The site on the bacterial addiction module antidote protein of the HigA family posed a mixed chemical problem. It combined a cluster of glutamates, whose charges are costly to remove from water, with aromatic and aliphatic side chains, so a binder had to accommodate both kinds of surface at once. The binder was a 118-residue nanobody (VHH).

Target sequence: MKAKKLSPVHPGEVLLEEFLLPLGLSQNRLALDIGVPARRINEIVHEKRAVTADTALRLARYFNMSAQFWSGLQMDYDLDMAEDRLASRLDREVRPRAA

Starting nanobody sequence: QGQLVESGGGLVQPGGSLRLSCADAGDLFRRSNMAWYRQAPGKERELVARIFTEGFTLYADFVKGRFTISRDNAKSTLYLQMNSLKPEDTAMYYCARRYPGSRRNAYWGQGTRVTVSA

Modelled complex:
Amino acid sequence: MKAKKLSPVHPGEVLLEEFLLPLGLSQNRLALDIGVPARRINEIVHEKRAVTADTALRLARYFNMSAQFWSGLQMDYDLDMAEDRLASRLDREVRPRAA
Amino acid sequence: QGQLVESGGGLVQPGGSLRLSCADAGDLFRRSNMAWYRQAPGKERELVARIFTEGFTLYADFVKGRFTISRDNAKSTLYLQMNSLKPEDTAMYYCARRYPGSRRNAYWGQGTRVTVSA
């Protein structure tokens, strides 16, 4: 079975597709309820803004969940994107430390 | 590959209970967020509950603590325990799988019918 390379998952996709849309919750309503400018939520949903610790804590409190859910998604996304940018450079430029 | 098979629906009296199951024959279950949706005649399909790979659960407001979503990754099976059933819960219930990182990853089962007789 051939594995298809998947796009890195931005926290904004998760926020939109797994929370907002299924709950019928608008971006404006979320922003109001967690005390941030609506532009912040819009940019996160459009994958143009990272979820910072501040935003992660606000989302976690609002949805009664761990902030690490959001920060973990952002960390995984950041690492996946950096790995794509760095491609073969890591193998060429970094030598593993001998055990 | 992406087959989802729901079972456990049936006819039940108000106040009764049912347990729905959704078997996923594919190999992506463990990495997928899973959900139950329902659709009553003439209405749009609506979320009932969602469970994330990390175990976090999300419920629609109408559930009001009556239903519990759970998953068994070893059996690749999703469950919905439905208690205190009301006539308004009468609908086709669908299992859905969403694989993170793919825009085309919402897969649906064929549904299982739940009828709560008044």

Residues were numbered sequentially along each chain, not by an antibody scheme. All structures and effects on binding were computed, and none was measured.

In the starting model, target Glu18 was surrounded by binder Asn33 from CDR1, Arg50 and Phe52 from CDR2, and Arg98 from CDR3. Binder Leu47, Phe52, Phe56 and Leu58 covered nonpolar target residues, while Arg98 and Arg103 reached further glutamates. Each round altered the running best and was compared with it.

In round 1, the F52T+G101S mutant looked like a step backward in the predictions. Binder Phe52 had rested against target Glu18, Phe19 and Phe69, whereas Gly101 in CDR3 had only grazed target Val9 and Glu13. The variant could not be placed reliably. Loss of the aromatic ring was a plausible cause, although the two changes were not separated.

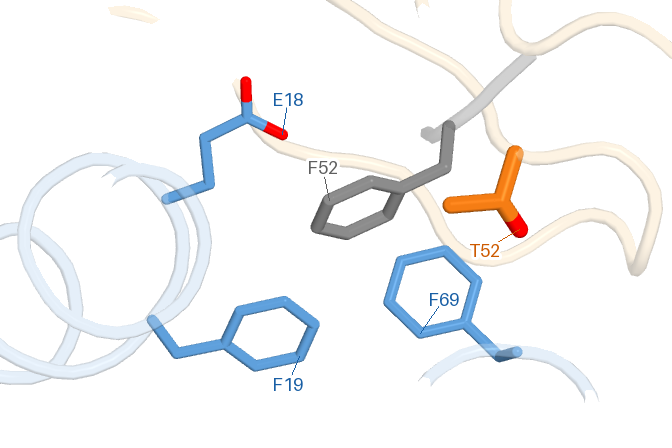
The F52T change beside target Glu18, Phe19 and Phe69, with the old side chain gray, the new one orange and target residues blue. The close-ups each come from a single predicted structure, whose polar contacts are dashed; a bond that most other predictions lack is treated as absent in the text.

In round 2, F56D strengthened predicted binding and was carried forward. The phenylalanine in CDR2 had lain against target Phe19 and Met65. The aspartate contacted target Met65 and Phe69 and hydrogen-bonded to Ser66, suggesting that this position benefited from a hydrogen-bond acceptor. Binder Arg50 also gained a bond to the backbone of target Glu18, and binder Phe52 reached target Met65.

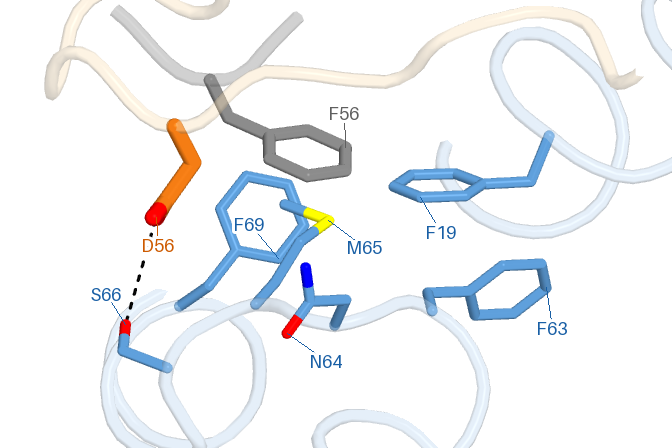
F56D with target Phe19, Phe63, Asn64, Met65, Ser66 and Phe69.

The predicted effect of D56E in round 3 was stronger binding, and this variant became the running best. Glutamate preserved the aspartate's contacts and added a hydrogen bond to the backbone of target Ser66. Its extra methylene probably gave the carboxylate the necessary reach.

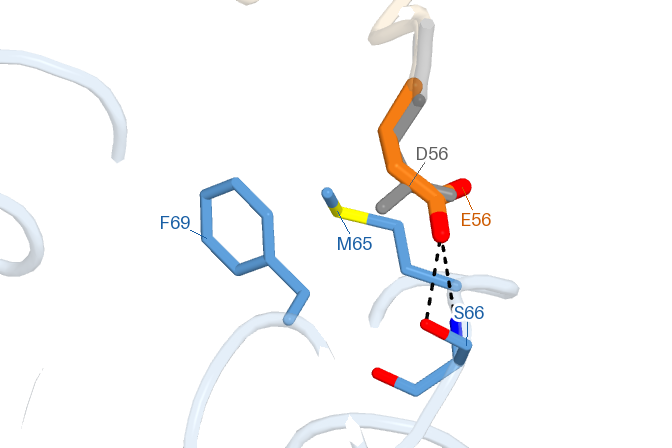
D56E with target Met65, Ser66 and Phe69.

Once the binder acquired Y59D in round 4, the complex was expected to be more stable, and the change was kept. Both tyrosine and aspartate at this CDR2 position only brushed target Leu23, so the contacts did not explain the gain.

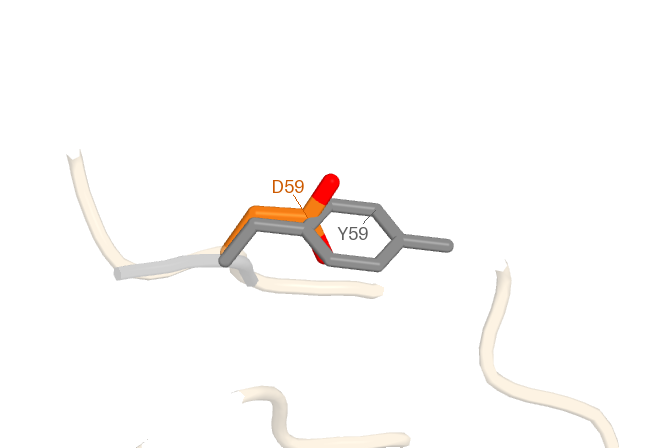
Y59D, with no target residue near enough to be drawn.

Carrying R103K in round 5, the nanobody was predicted to bind about as before, and arginine was retained. This CDR3 arginine had leaned on target Glu13 and formed a salt bridge with Glu47, while lysine hardly reached Glu13. That bridge apparently contributed little.

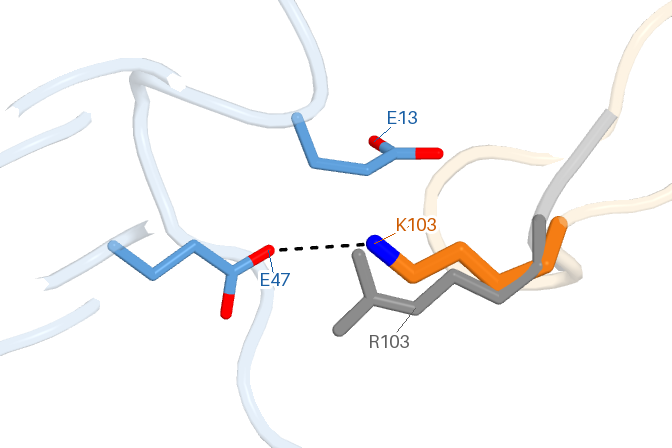
R103K with target Glu13 and Glu47.

Predicted affinity after P100I in round 6 was greatly reduced. The CDR3 proline had sat against target Val9, which isoleucine scarcely touched. Binder Arg98 lost its salt bridge to target Glu13 and its contact with Glu17. New interactions, from binder Ser102 to target Leu6 and from binder Arg103 to target Glu13, did not compensate. Proline's constrained backbone may have held the loop in a shape that positioned Arg98.

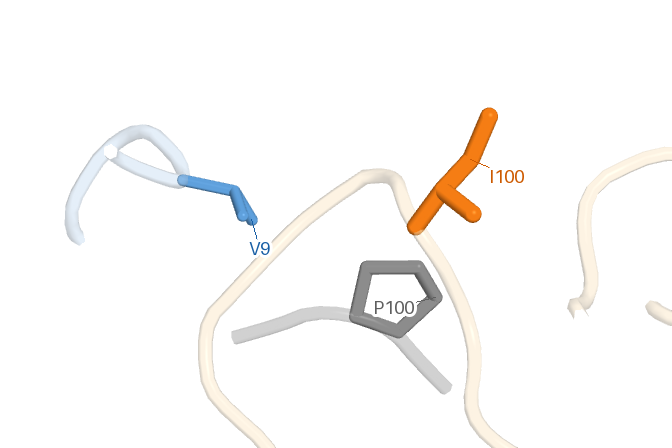
P100I with target Val9.

In round 7, the F52S mutant looked like a large step backward in the calculations. Binder Phe52 had by then spanned target Glu18, Phe19, Met65 and Phe69, and the serine variant yielded no dependable binding geometry. A small polar group presumably could not replace a ring lying across the charged and nonpolar patches, a reading consistent with round 1.

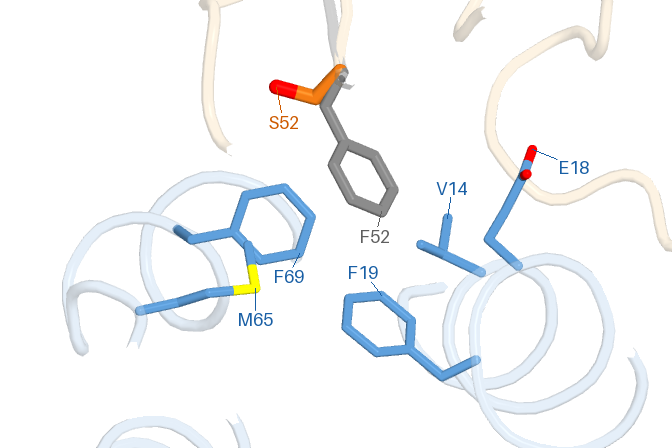
F52S laid onto the earlier design's pose, with target Val14, Glu18, Phe19, Met65 and Phe69.

In round 8, P100Y sharply weakened modelled binding. Proline had contacted target Val9, but the tyrosine variant's placement was too uncertain to assign contacts. As with isoleucine, added bulk or lost backbone constraint could have disturbed CDR3.

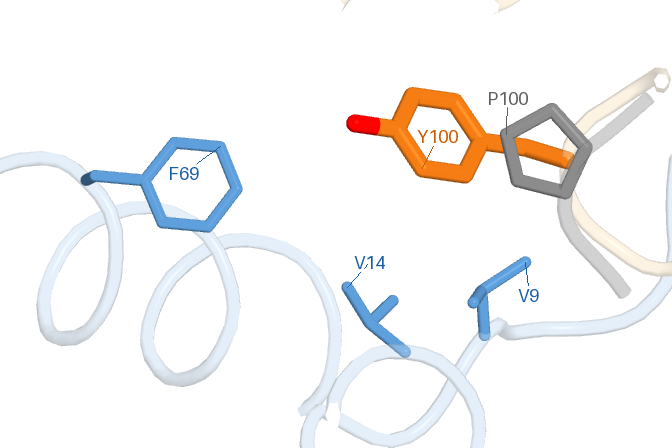
P100Y with target Val9, Val14 and Phe69.

The expected effect of R50Y in round 9 was much weaker binding. Binder Arg50 had held target Glu18 through close packing, a salt bridge and a hydrogen bond to its backbone. No trustworthy arrangement emerged with tyrosine, which probably lacked the charge and flexibility to engage that glutamate.

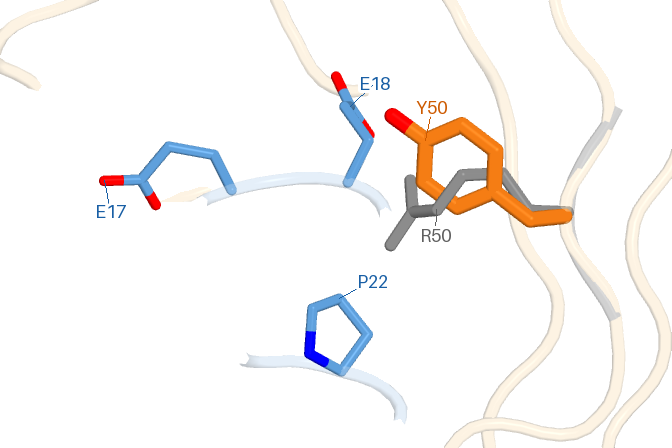
R50Y laid onto the earlier design's pose, with target Glu17, Glu18 and Pro22.

With E56D+R104G in round 10, the complex was predicted to be about as stable as before, and neither change was kept. Binder Asp56 touched target Met65 and Phe69 but lacked the glutamate's bonds to Ser66. In CDR3, Arg104 had made no persistent contact, and glycine only skimmed target Glu17. Given round 3, R104G might have offset a loss at position 56, but it was never tested alone.

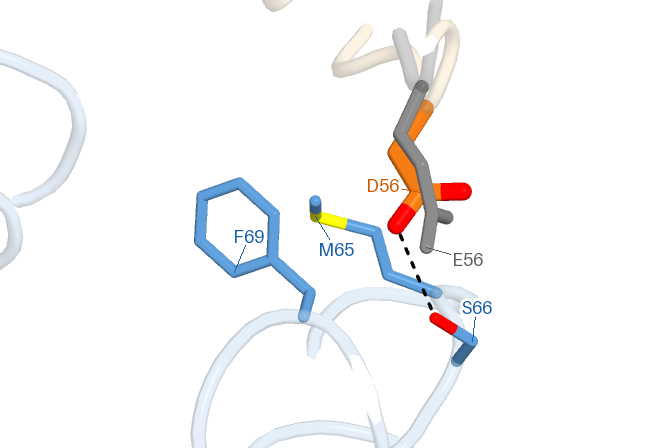
E56D with target Met65, Ser66 and Phe69.

Bearing E56Y in round 11, the nanobody was predicted to bind far less readily. Tyrosine lay against target Phe19 and Met65 and hydrogen-bonded to the Phe63 backbone, but the bonds to Ser66 disappeared. Binder Phe52 also lost contact with target Met65. Aromatic packing and a different polar partner appeared to be poor substitutes for the carboxylate's interactions.

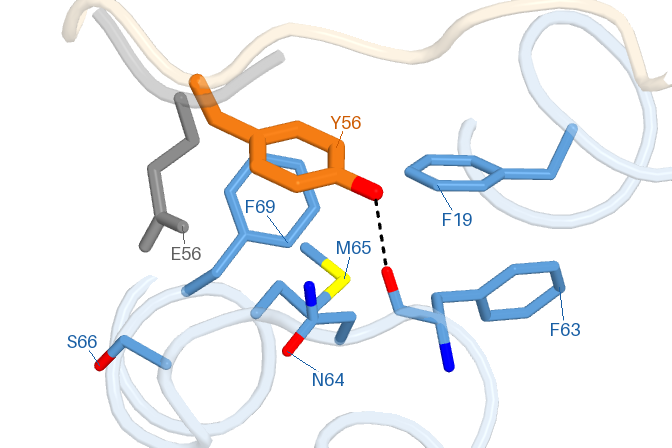
E56Y with target Phe19, Phe63, Asn64, Met65, Ser66 and Phe69.

Computed affinity after E54N in round 12 improved, giving a new running best. The CDR2 glutamate no longer had a consistent target contact, and asparagine only grazed target Phe69, but binder Glu56 now packed against target Ser66. Removing a nearby negative charge may have helped Glu56 settle or eased repulsion from the acidic site.

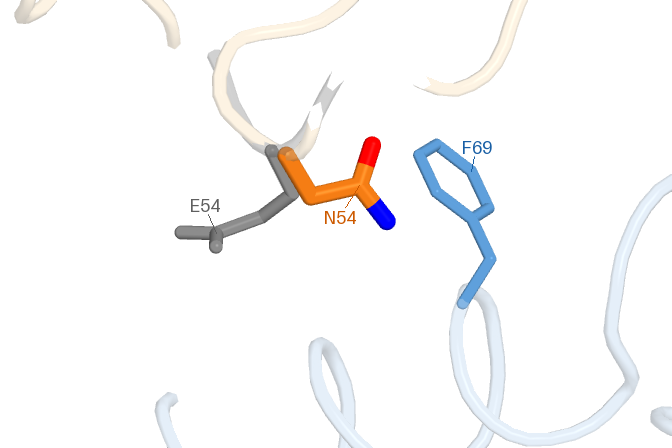
E54N with target Phe69.

In round 13, the L58F mutant looked like a setback for predicted binding. The CDR2 leucine had contacted target Phe19 and Leu23, and phenylalanine additionally reached Phe63. However, binder Glu56 lost its packing against target Ser66, suggesting that the larger ring was accommodated at a neighbor's expense.

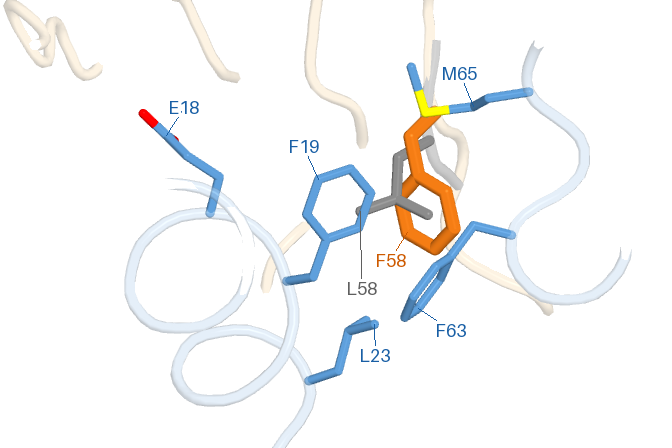
L58F with target Glu18, Phe19, Leu23, Phe63 and Met65.

In round 14, E56L severely weakened predicted binding. Glutamate had fitted against target Met65 and Ser66, bonding to the serine's side chain and backbone. Leucine's side chain could form neither bond, a likely cause of the decline, although the complex was not modelled with confidence.

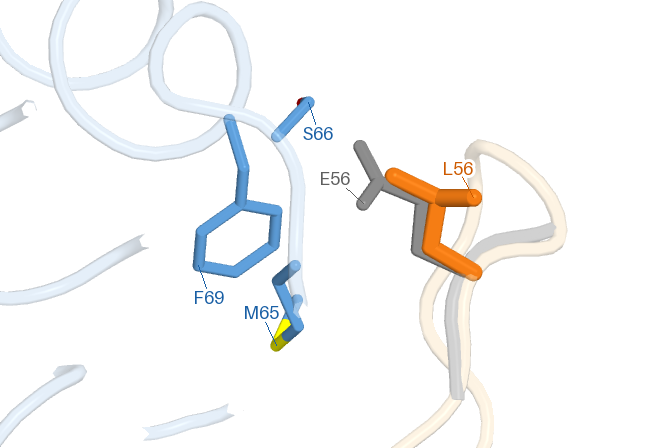
E56L laid onto the earlier design's pose, with target Met65, Ser66 and Phe69.

The computed effect of E56I in round 15 was much weaker binding. This variant also lacked a reliable placement. Isoleucine branches differently from leucine but likewise offered target Ser66 no polar partner, which pointed to the missing carboxylate more than to a particular shape.

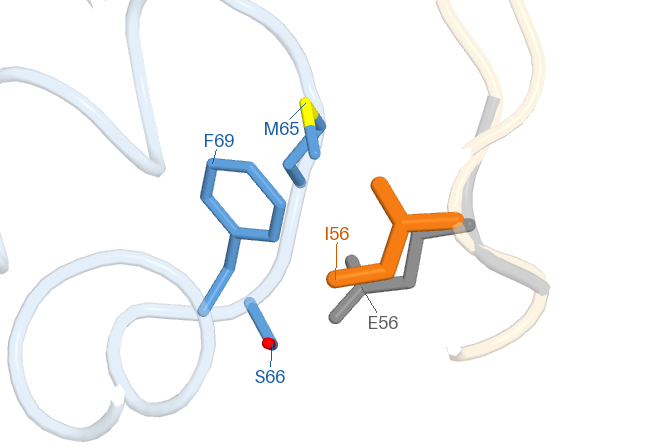
E56I laid onto the earlier design's pose, with target Met65, Ser66 and Phe69.

When the binder acquired Y99I+A106D in round 16, the complex was expected to be more stable, and both CDR3 changes were kept. Binder Tyr99 had rested on target Leu6, which isoleucine only brushed, and neither residue at position 106 made lasting contact. Binder Pro100 also lost its packing on target Val9. The contacts did not account for the gain, and neither change could be credited alone.

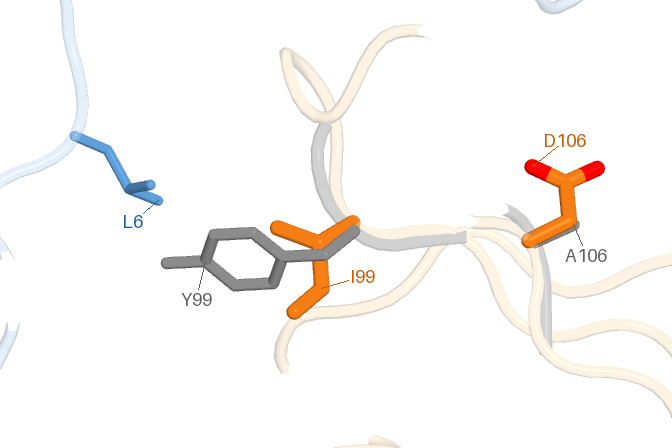
Y99I+A106D with target Leu6.

This variant was the best overall and ranked far above the start in predicted binding, with a confidently modelled interface. It differed from the start by E54N+F56E+Y59D+Y99I+A106D.

Final nanobody sequence: QGQLVESGGGLVQPGGSLRLSCADAGDLFRRSNMAWYRQAPGKERELVARIFTNGETLDADFVKGRFTISRDNAKSTLYLQMNSLKPEDTAMYYCARRIPGSRRNDYWGQGTRVTVSA

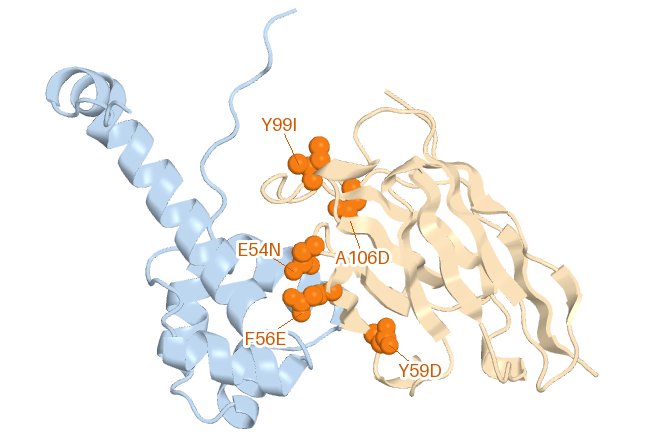
The whole final complex, with the target pale blue, the binder pale orange and side chains that differ from the start as orange spheres.

Overall, the predictions favored a binder that met the target's glutamates with positive and polar groups. Binder Arg50 and Asn33 engaged target Glu18, and binder Arg98 bridged target Glu13 and Glu18, although only Arg50 of these was varied. Position 103 tolerated lysine. Over the target's nonpolar patch around Phe19, the preferred binder residues were an aromatic ring at 52 and leucine at 58, with framework Leu47 covering target Pro22 and Leu23. Beside target Ser66, the models favored a carboxylate at binder position 56, preferably glutamate, with neutral asparagine at 54. They also preferred proline at 100, possibly for loop shape, and, for unclear reasons, Asp59 and the Ile99 and Asp106 pair. The changes to avoid in the binder were tyrosine at 50, small polar residues at 52, aliphatic or aromatic residues at 56, phenylalanine at 58 and bulky replacements for Pro100.